Substitutions in a nanobody against GreA

The starting design is a nanobody modelled with its three CDR loops against an acidic, mostly strand-built face of the transcription elongation factor GreA from Betaproteobacteria. Nothing here is measured: every structure and every effect on binding is computed.

Target sequence: MEGKLSAAQIIDPTQLDAGGKVVFGATVDLEDENSGDAVTYQIVGEDEADLKQGLINVSSPIARALIGKEEGDTAEVQAPGGVRRYEVVAVRYI

Starting nanobody: QVQLVESGGGLVQAGGSLRLSCTASGYTESLYRRAWYRQAPGKERELVAAIRRTGRTTYADSVKGRFTISRDNTKNTVSLQMDSLKPEDTAVYYCNARSYDRSLGEIDDFWGQGTQVTVSS

The predicted pose of the binder on its target:
Amino acid sequence: MEGKLSAAQIIDPTQLDAGGKVVFGATVDLEDENSGDAVTYQIVGEDEADLKQGLINVSSPIARALIGKEEGDTAEVQAPGGVRRYEVVAVRYI
Amino acid sequence: QVQLVESGGGLVQAGGSLRLSCTASGYTESLYRRAWYRQAPGKERELVAAIRRTGRTTYADSVKGRFTISRDNTKNTVSLQMDSLKPEDTAVYYCNARSYDRSLGEIDDFWGQGTQVTVSS
Repeated sequence: MEGKLSAAQIIDPTQLDAGGKVVFGATVDLEDENSGDAVTYQIVGEDEADLKQGLINVSSPIARALIGKEEGDTAEVQAPGGVRRYEVVAVRYI
Repeated sequence: QVQLVESGGGLVQAGGSLRLSCTASGYTESLYRRAWYRQAPGKERELVAAIRRTGRTTYADSVKGRFTISRDNTKNTVSLQMDSLKPEDTAVYYCNARSYDRSLGEIDDFWGQGTQVTVSS
């Protein structure tokens, strides 16, 4: 057998069974805990990232802080003004 | 479909205390967060304190150690104990409740009418 499967995989978010955890392909509704402002991101691969469409690279600081979190959890992200805290309001697999 | 009623505001001298109360009625089962905001004249409304369904609390830096948010689920009441009050705490205080609409993927906010807190020096 000559080939190897690629480590990169295409994920269909509607087929995820992650029990409410943030994983690759998940859509995450967030709240900034200081301001109360909301934002929504989907975690995607590097080639699919498009911040204007809310698609964040899985390797980005915010995506890495979100992976493994569940609804009600806090994700902390280092930013120039200090640590930014986001609450995970909902995790969707759409 | 959620109504919020605040009470407990008033005039107090610096260093004094007040306790605000907010009772929720209507469809309250979807609420995931209760909070207090405040707005001083000429300023934007700011988050003061929040309590989640899980009991986890957050506070603005300016009030940490002086203010305490608490919840009584049997009465659907959230309170804000405000100690060591300063003139800069003078504002209209609004209670807030927040729900998440899963079908639309949206956060919904509900607001009380506001109650004035005035701290004299």

Numbering is sequential along each chain and follows no antibody scheme. The binder's Arg33 (CDR1), Arg52 (CDR2) and Arg98 (CDR3) form salt bridges with target Glu31. Binder Arg52 and Arg56 pair with target Glu87, Arg56 with Glu33, and Arg102 with Glu71. Binder Tyr32, Tyr100 and Ile107 rest against target Val89. Each candidate is made from, and compared with, the best design so far, called the parent.

For Ile107Thr, in CDR3, the predicted change in binding is essentially none. The isoleucine lies against target Val89, whereas the smaller, more polar threonine only grazes target Ala38. That hydrophobic contact seems to contribute little, and the parent stays.

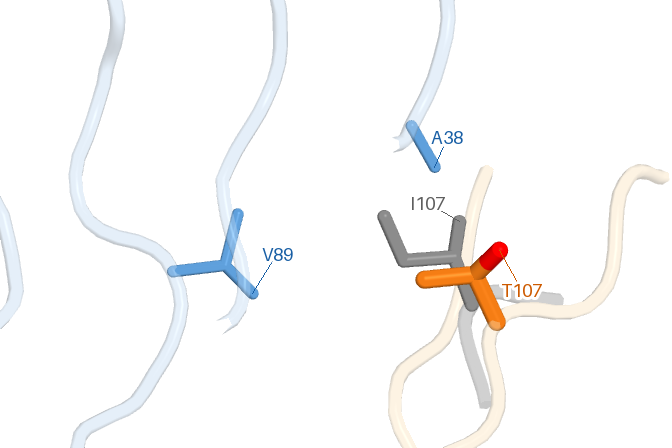
Ile107Thr near target Ala38 and Val89, with the old side chain gray, the new one orange and target residues blue. These views use one predicted model apiece and draw its polar contacts as dashes; the discussion ignores those that don't recur across predictions.

The Arg56Asp/Arg98Ser/Tyr100Val/Gly105Glu candidate is predicted to be highly detrimental, and it cannot be placed reliably on the target. It removes arginines that pair with target Glu31, Glu33 and Glu87, and the ring covering target Val89 and Ala90. It also adds negative charge facing an acidic surface. Any of these could hurt, and their effects cannot be separated.

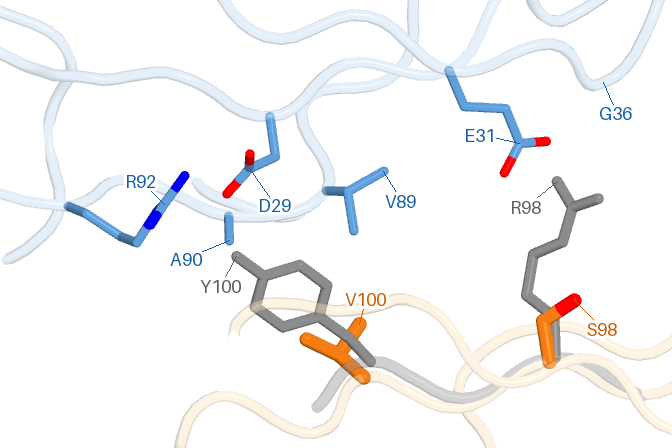
Tyr100Val and Arg98Ser laid onto the parent's pose, with target Asp29, Glu31, Gly36 and Val89.

Tyr100Trp, when placed in the parent's CDR3, shifts predicted binding unfavorably. Tyrosine hydrogen-bonds to target Asp29 and lies across Asp29, Val89 and Ala90. Tryptophan covers the same residues and reaches target Arg92, but the hydrogen bond disappears, as does binder Ile107's contact with Val89. The larger ring may fit less comfortably, and it is not kept.

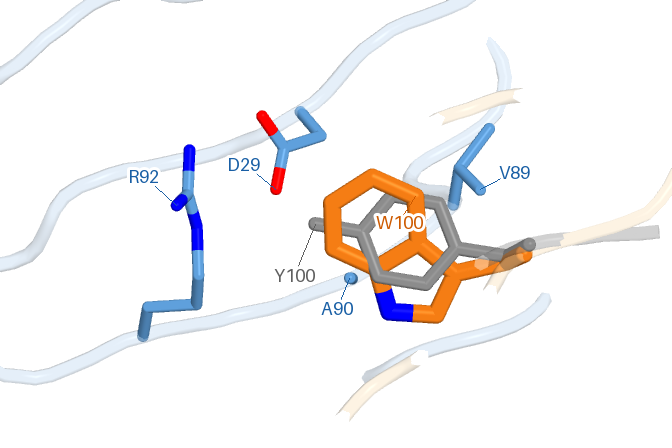
Tyr100Trp beside target Asp29, Val89, Ala90 and Arg92.

Once Arg52Gln/Arg98Ile/Tyr100Met/Gly105Leu is introduced, the nanobody is expected to be a far weaker binder, with no dependable bound arrangement. Binder Arg52 and Arg98 both pair with target Glu31 in the parent, and neither glutamine nor isoleucine can replace their charge. That is a plausible cause, though the loss of the ring and the added bulk at position 105 may contribute.

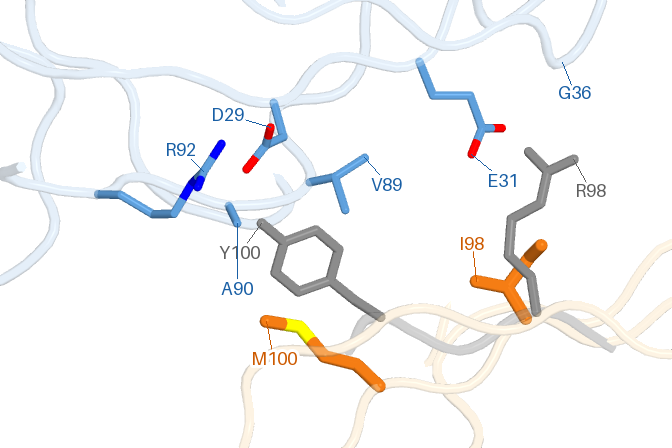
Tyr100Met and Arg98Ile laid onto the parent's pose, with target Asp29, Glu31, Val89 and Ala90.

Taken alone, Arg98Lys is predicted to bind far less tightly than the parent. The arginine forms a salt bridge with target Glu31 and a hydrogen bond to the backbone of target Gly36, while the lysine variant finds no convincing placement. Since the charge is preserved, the inference is that this site needs arginine's reach and its flat guanidinium group, which donates hydrogen bonds in several directions.

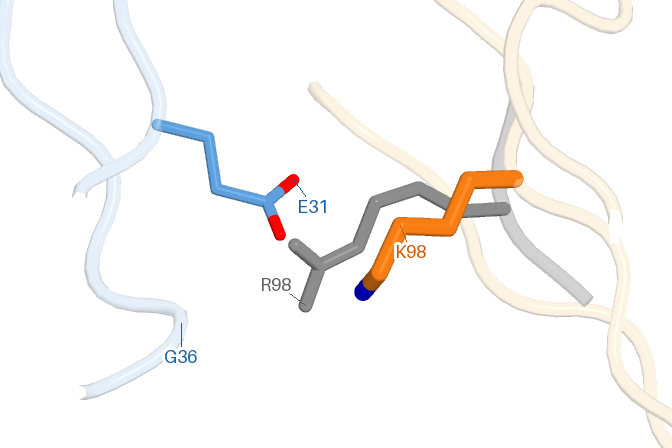
Arg98Lys with target Glu31 and Gly36.

As a result of Arg52Tyr/Arg98Lys/Tyr100Lys/Gly105Glu, much predicted affinity is lost, and the bound geometry is uncertain. The binder gives up the arginine that links target Glu31 and Glu87, along with the ring over target Val89. Arg98Lys is highly damaging by itself, so this candidate says little about the other substitutions.

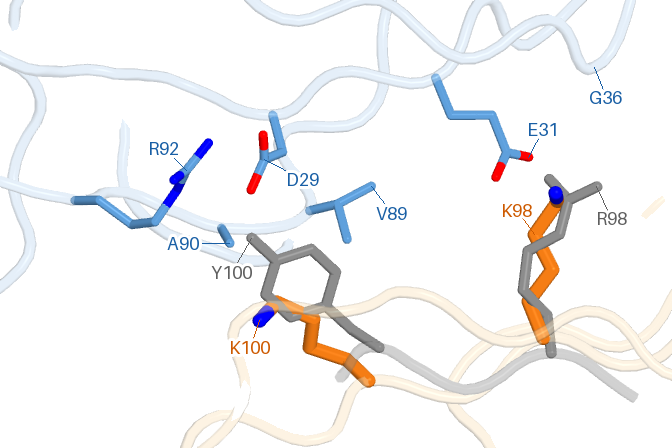
Tyr100Lys and Arg98Lys with target Asp29, Glu31, Gly36 and Val89.

For Tyr100Asp, the computed change in binding is a large decrease, and no trustworthy complex emerges. Aspartate is too short and polar to cover target Val89 and Ala90 as tyrosine does. It would also put a negative charge near target Asp29, probably turning a hydrogen bond into a repulsion.

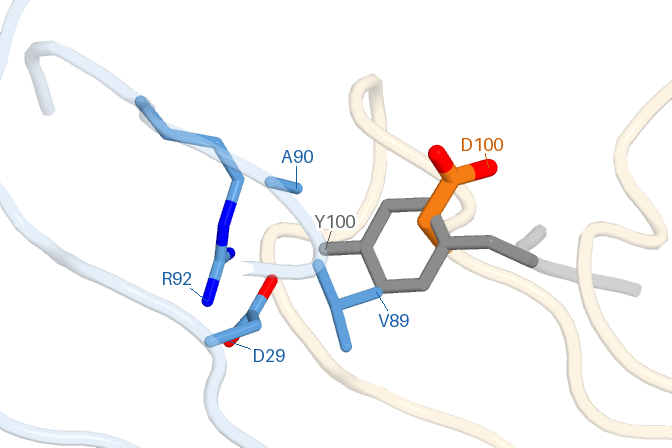
Tyr100Asp near target Asp29, Val89, Ala90 and Arg92.

The Tyr100Phe candidate is predicted to be beneficial and becomes the parent. Phenylalanine gives up the hydrogen bond to target Asp29 but lies against Asp29, Val89, Ala90 and Arg92. Binder Arg102 gains a hydrogen bond to the target's Val91 backbone, while binder Arg56 loses its salt bridge with Glu87 and Ile107 leaves Val89.

Tryptophan touches the same target residues with the opposite outcome, so contacts alone do not explain the gain. A compact, nonpolar ring may simply fit best, and the hydroxyl appears dispensable.

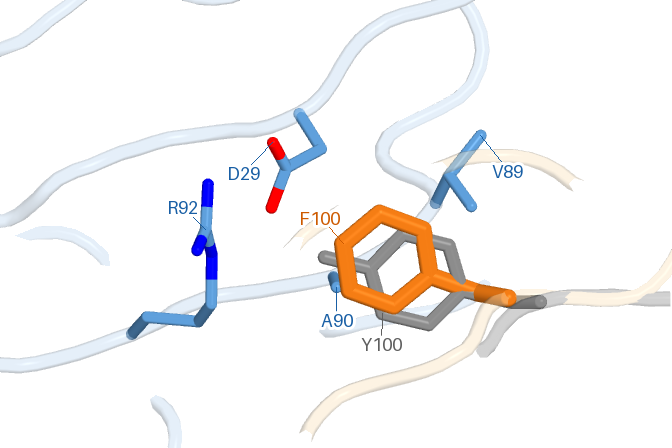
Tyr100Phe beside target Asp29, Val89, Ala90 and Arg92.

Arg56Tyr, placed in the parent's CDR2, shifts predicted binding favorably and is carried forward. Arginine offers a salt bridge with target Glu33 and a hydrogen bond to Thr74. Tyrosine instead rests against target Glu33, Asn34 and Arg85 and hydrogen-bonds to Asn34. Among other small shifts, binder Arg52 gains a hydrogen bond to the target's Asp32 backbone. An exposed salt bridge can be worth little, and a neutral ring may be a better neighbor for the positively charged Arg85.

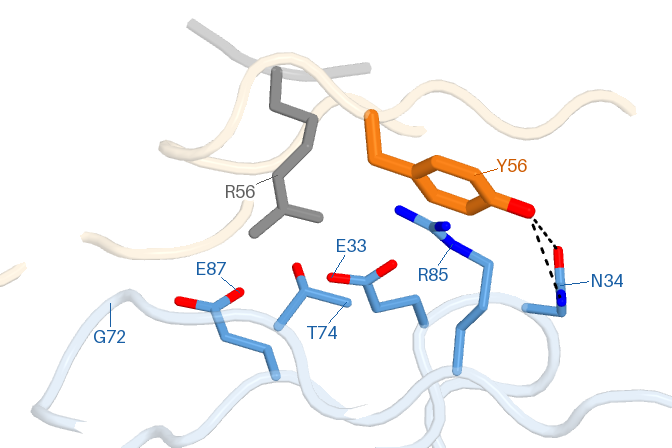
Arg56Tyr among target Glu33, Asn34, Thr74, Arg85 and Glu87.

Once Thr58Val is introduced in CDR2, the nanobody becomes a tighter binder by prediction, giving a new parent. Both side chains sit against target Asn34, with valine replacing threonine's hydroxyl by a methyl group. Binder Arg33 loses its salt bridge with target Glu31, and Arg52 loses a hydrogen bond to the Glu33 backbone. These contacts do not account for the improvement, though a nonpolar group may be easier to bury here.

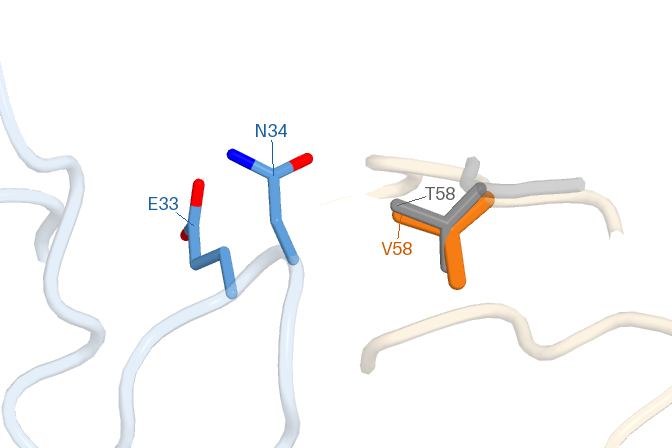
Thr58Val beside target Glu33 and Asn34.

On its own, Arg52Ser is expected to bind far less tightly than the parent. The arginine lies along target Glu31 and Glu33, forms salt bridges with Glu31 and Glu87, and hydrogen-bonds to the Asp32 backbone. Serine manages only a hydrogen bond to Glu33. Binder Arg33 regains its salt bridge with Glu31, but apparently cannot make up for the lost network.

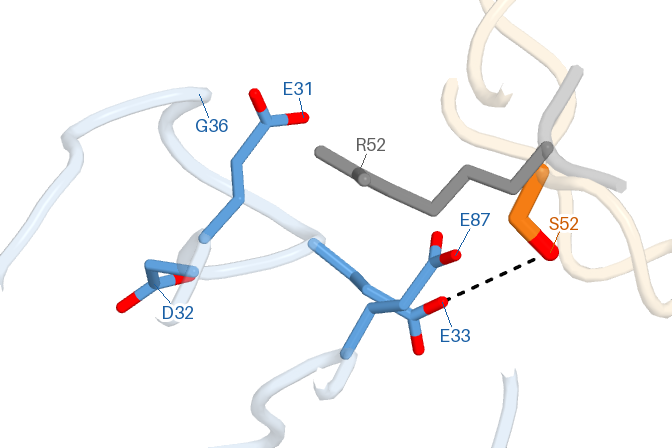
Arg52Ser with target Glu31, Asp32, Glu33 and Glu87.

With Arg102Tyr, in CDR3, predicted affinity is neither gained nor lost to any clear degree. The salt bridge with target Glu71 becomes a hydrogen bond, the bond to the Val91 backbone persists, and the ring settles against target Ala90 and Arg92. New surface contact seems to offset the lost charge pairing. The parent keeps its arginine.

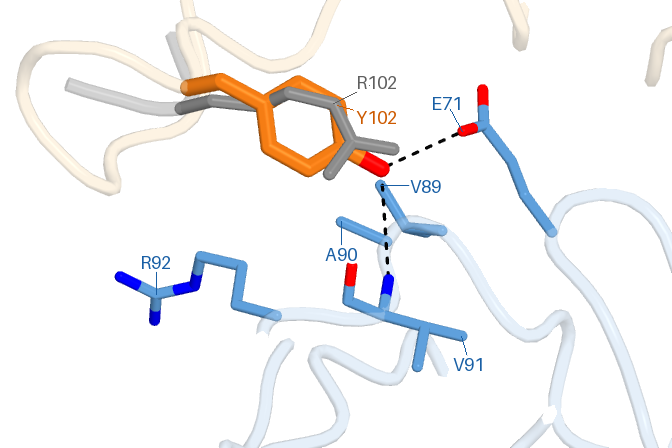
Arg102Tyr with target Glu71, Ala90, Val91 and Arg92.

For Glu29Ser/Tyr32Phe/Thr54Ser/Arg102Tyr, the predicted change in binding is an increase, and the whole set passes into the parent. Binder position 29, in CDR1, makes no lasting contact with either side chain, although serine removes a negative charge. Binder Phe32 loses tyrosine's hydrogen bond to target Glu31, still touches Glu31 and Val89, and adds Glu87. Binder Ser54, like the threonine before it, only skims the target.

Binder Tyr102 again meets target Glu71, Ala90 and Arg92, while binder Arg53 now rests against Glu71 and Ile107 against Glu31. Arg102Tyr alone makes little difference, so the gain presumably involves the other substitutions, but none can be singled out.

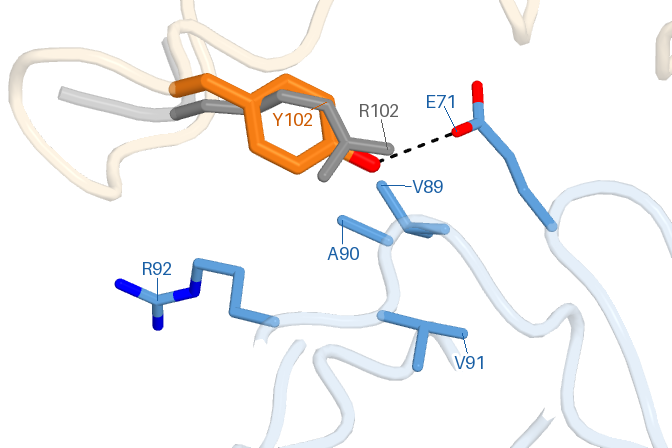
Arg102Tyr with target Glu71, Val89, Ala90, Val91 and Arg92.

The Phe32Leu/Arg52Lys/Tyr56Glu/Arg98Asn candidate is computed to be severely detrimental and has no reliable placement. It replaces both arginines that pair with target Glu31, removes the ring against target Val89, and introduces a glutamate close to target Glu33. Lost complementarity and charge repulsion are both plausible, with no way to divide the blame.

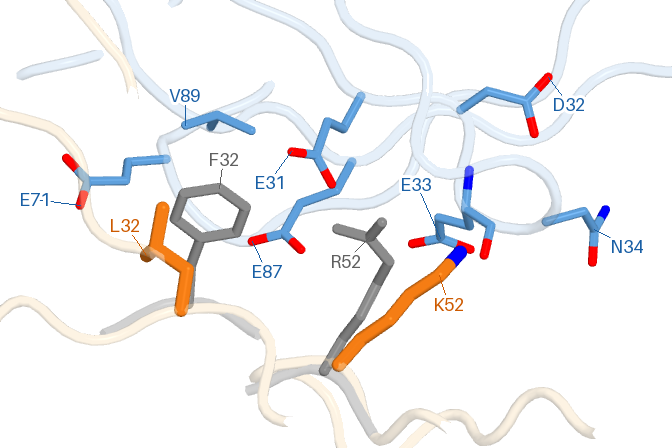
Arg52Lys and Phe32Leu laid onto the parent's pose, with target Glu31, Glu33, Glu87 and Val89.

Placed in the parent, Arg52Asn/Tyr56Trp/Val58Ala/Tyr102Ile shifts predicted binding sharply downward and leaves the complex poorly defined. Asparagine cannot make the arginine's salt bridges with target Glu31 and Glu87. The other substitutions alter side chains that meet target Asn34 and Glu71. Given the serine result, binder position 52 is a likely contributor, though it is not isolated here.

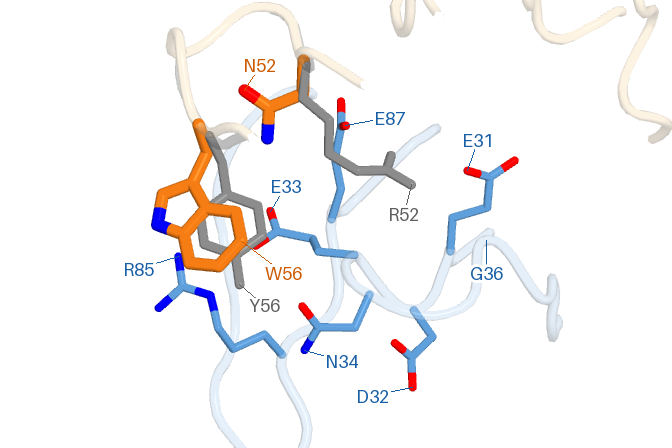
Arg52Asn and Tyr56Trp laid onto the parent's pose, with target Glu31, Glu33, Asn34, Arg85 and Glu87.

Once Tyr102Phe is introduced, the nanobody is predicted to bind about as tightly as before, so tyrosine stays. Phenylalanine keeps the contact with target Ala90 and Arg92 but cannot hydrogen-bond to Glu71. As at the earlier exchange of arginine for tyrosine, the way this position engages Glu71 seems to matter little, provided a large side chain lies along the target.

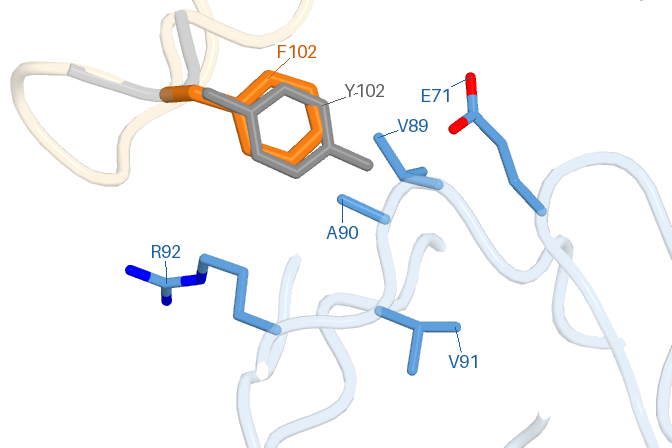
Tyr102Phe with target Glu71, Ala90 and Arg92.

Taken alone, Arg52Lys is predicted to bind far less tightly than the parent. Lysine retains the salt bridges with target Glu31 and Glu87 but loses the hydrogen bond to the Asp32 backbone and the close fit against Glu31. Binder Val58 comes away from target Asn34, and binder Arg98 and Ile107 lose their packing against Glu31, although Arg33 regains its salt bridge there. Together with the serine result, this suggests that the guanidinium group organizes the interface in a way that charge alone cannot.

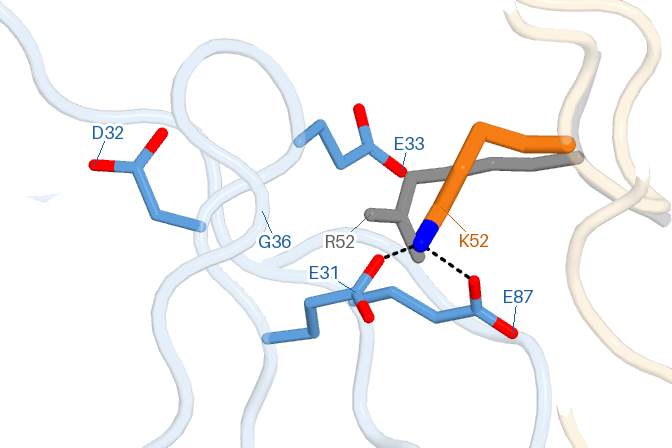
Arg52Lys with target Glu31, Asp32, Glu33 and Glu87.

As a result of Arg33Leu, in CDR1, a great deal of predicted affinity is lost, and the binder no longer settles convincingly on the target. The parent's arginine only brushes target Glu31, so direct contacts do not explain this. It may supply positive charge near the acidic patch or support neighboring binder side chains.

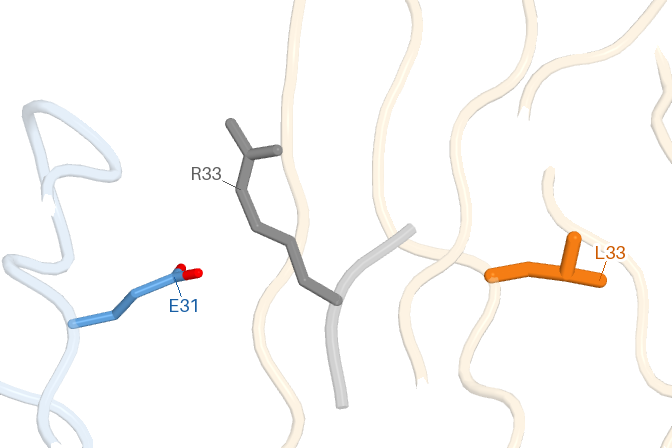
Arg33Leu laid onto the parent's pose, near target Glu31.

The best design overall carries Glu29Ser/Tyr32Phe/Thr54Ser/Arg56Tyr/Thr58Val/Tyr100Phe/Arg102Tyr. It is predicted to bind far better than the starting design, and its interface is modelled with confidence.

Final nanobody: QVQLVESGGGLVQAGGSLRLSCTASGYTSSLFRRAWYRQAPGKERELVAAIRRSGYTVYADSVKGRFTISRDNTKNTVSLQMDSLKPEDTAVYYCNARSFDYSLGEIDDFWGQGTQVTVSS

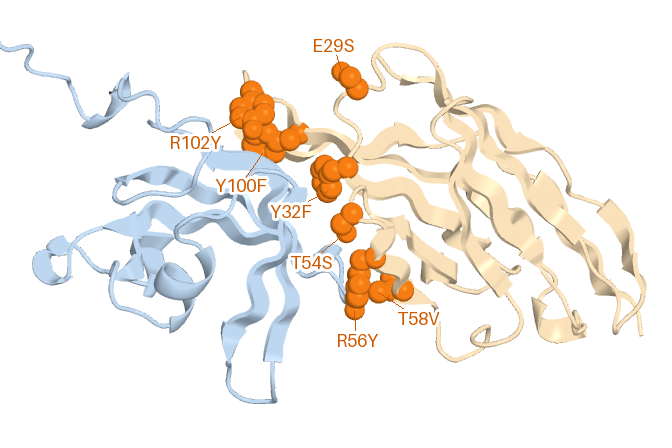
The final complex, with the target pale blue, the binder pale orange and side chains that differ from the start as orange spheres.

Against this target, the predictions favor a core of arginines bordered by aromatic rings. Binder Arg52 and Arg98 carry the core, pairing with target Glu31 while also bonding to its backbone, and Arg52 reaches Glu87 as well. Arg33 should stay despite its slight contact. Binder Arg53 pairs with target Glu71 and Glu87, though its importance is untested.

Around that core, the predictions favor phenylalanine at binder position 100 over target Val89 and Ala90, tyrosine at 56 against target Glu33, Asn34 and Arg85, and valine at 58 beside Asn34. Binder Phe32 also covers Val89, but is supported only as part of a set. Position 102 accepts arginine, tyrosine or phenylalanine, and 107 tolerates threonine in the starting design. The predictions argue against lysine at 52 or 98, serine at 52, leucine at 33, and either bulky tryptophan or acidic aspartate at 100.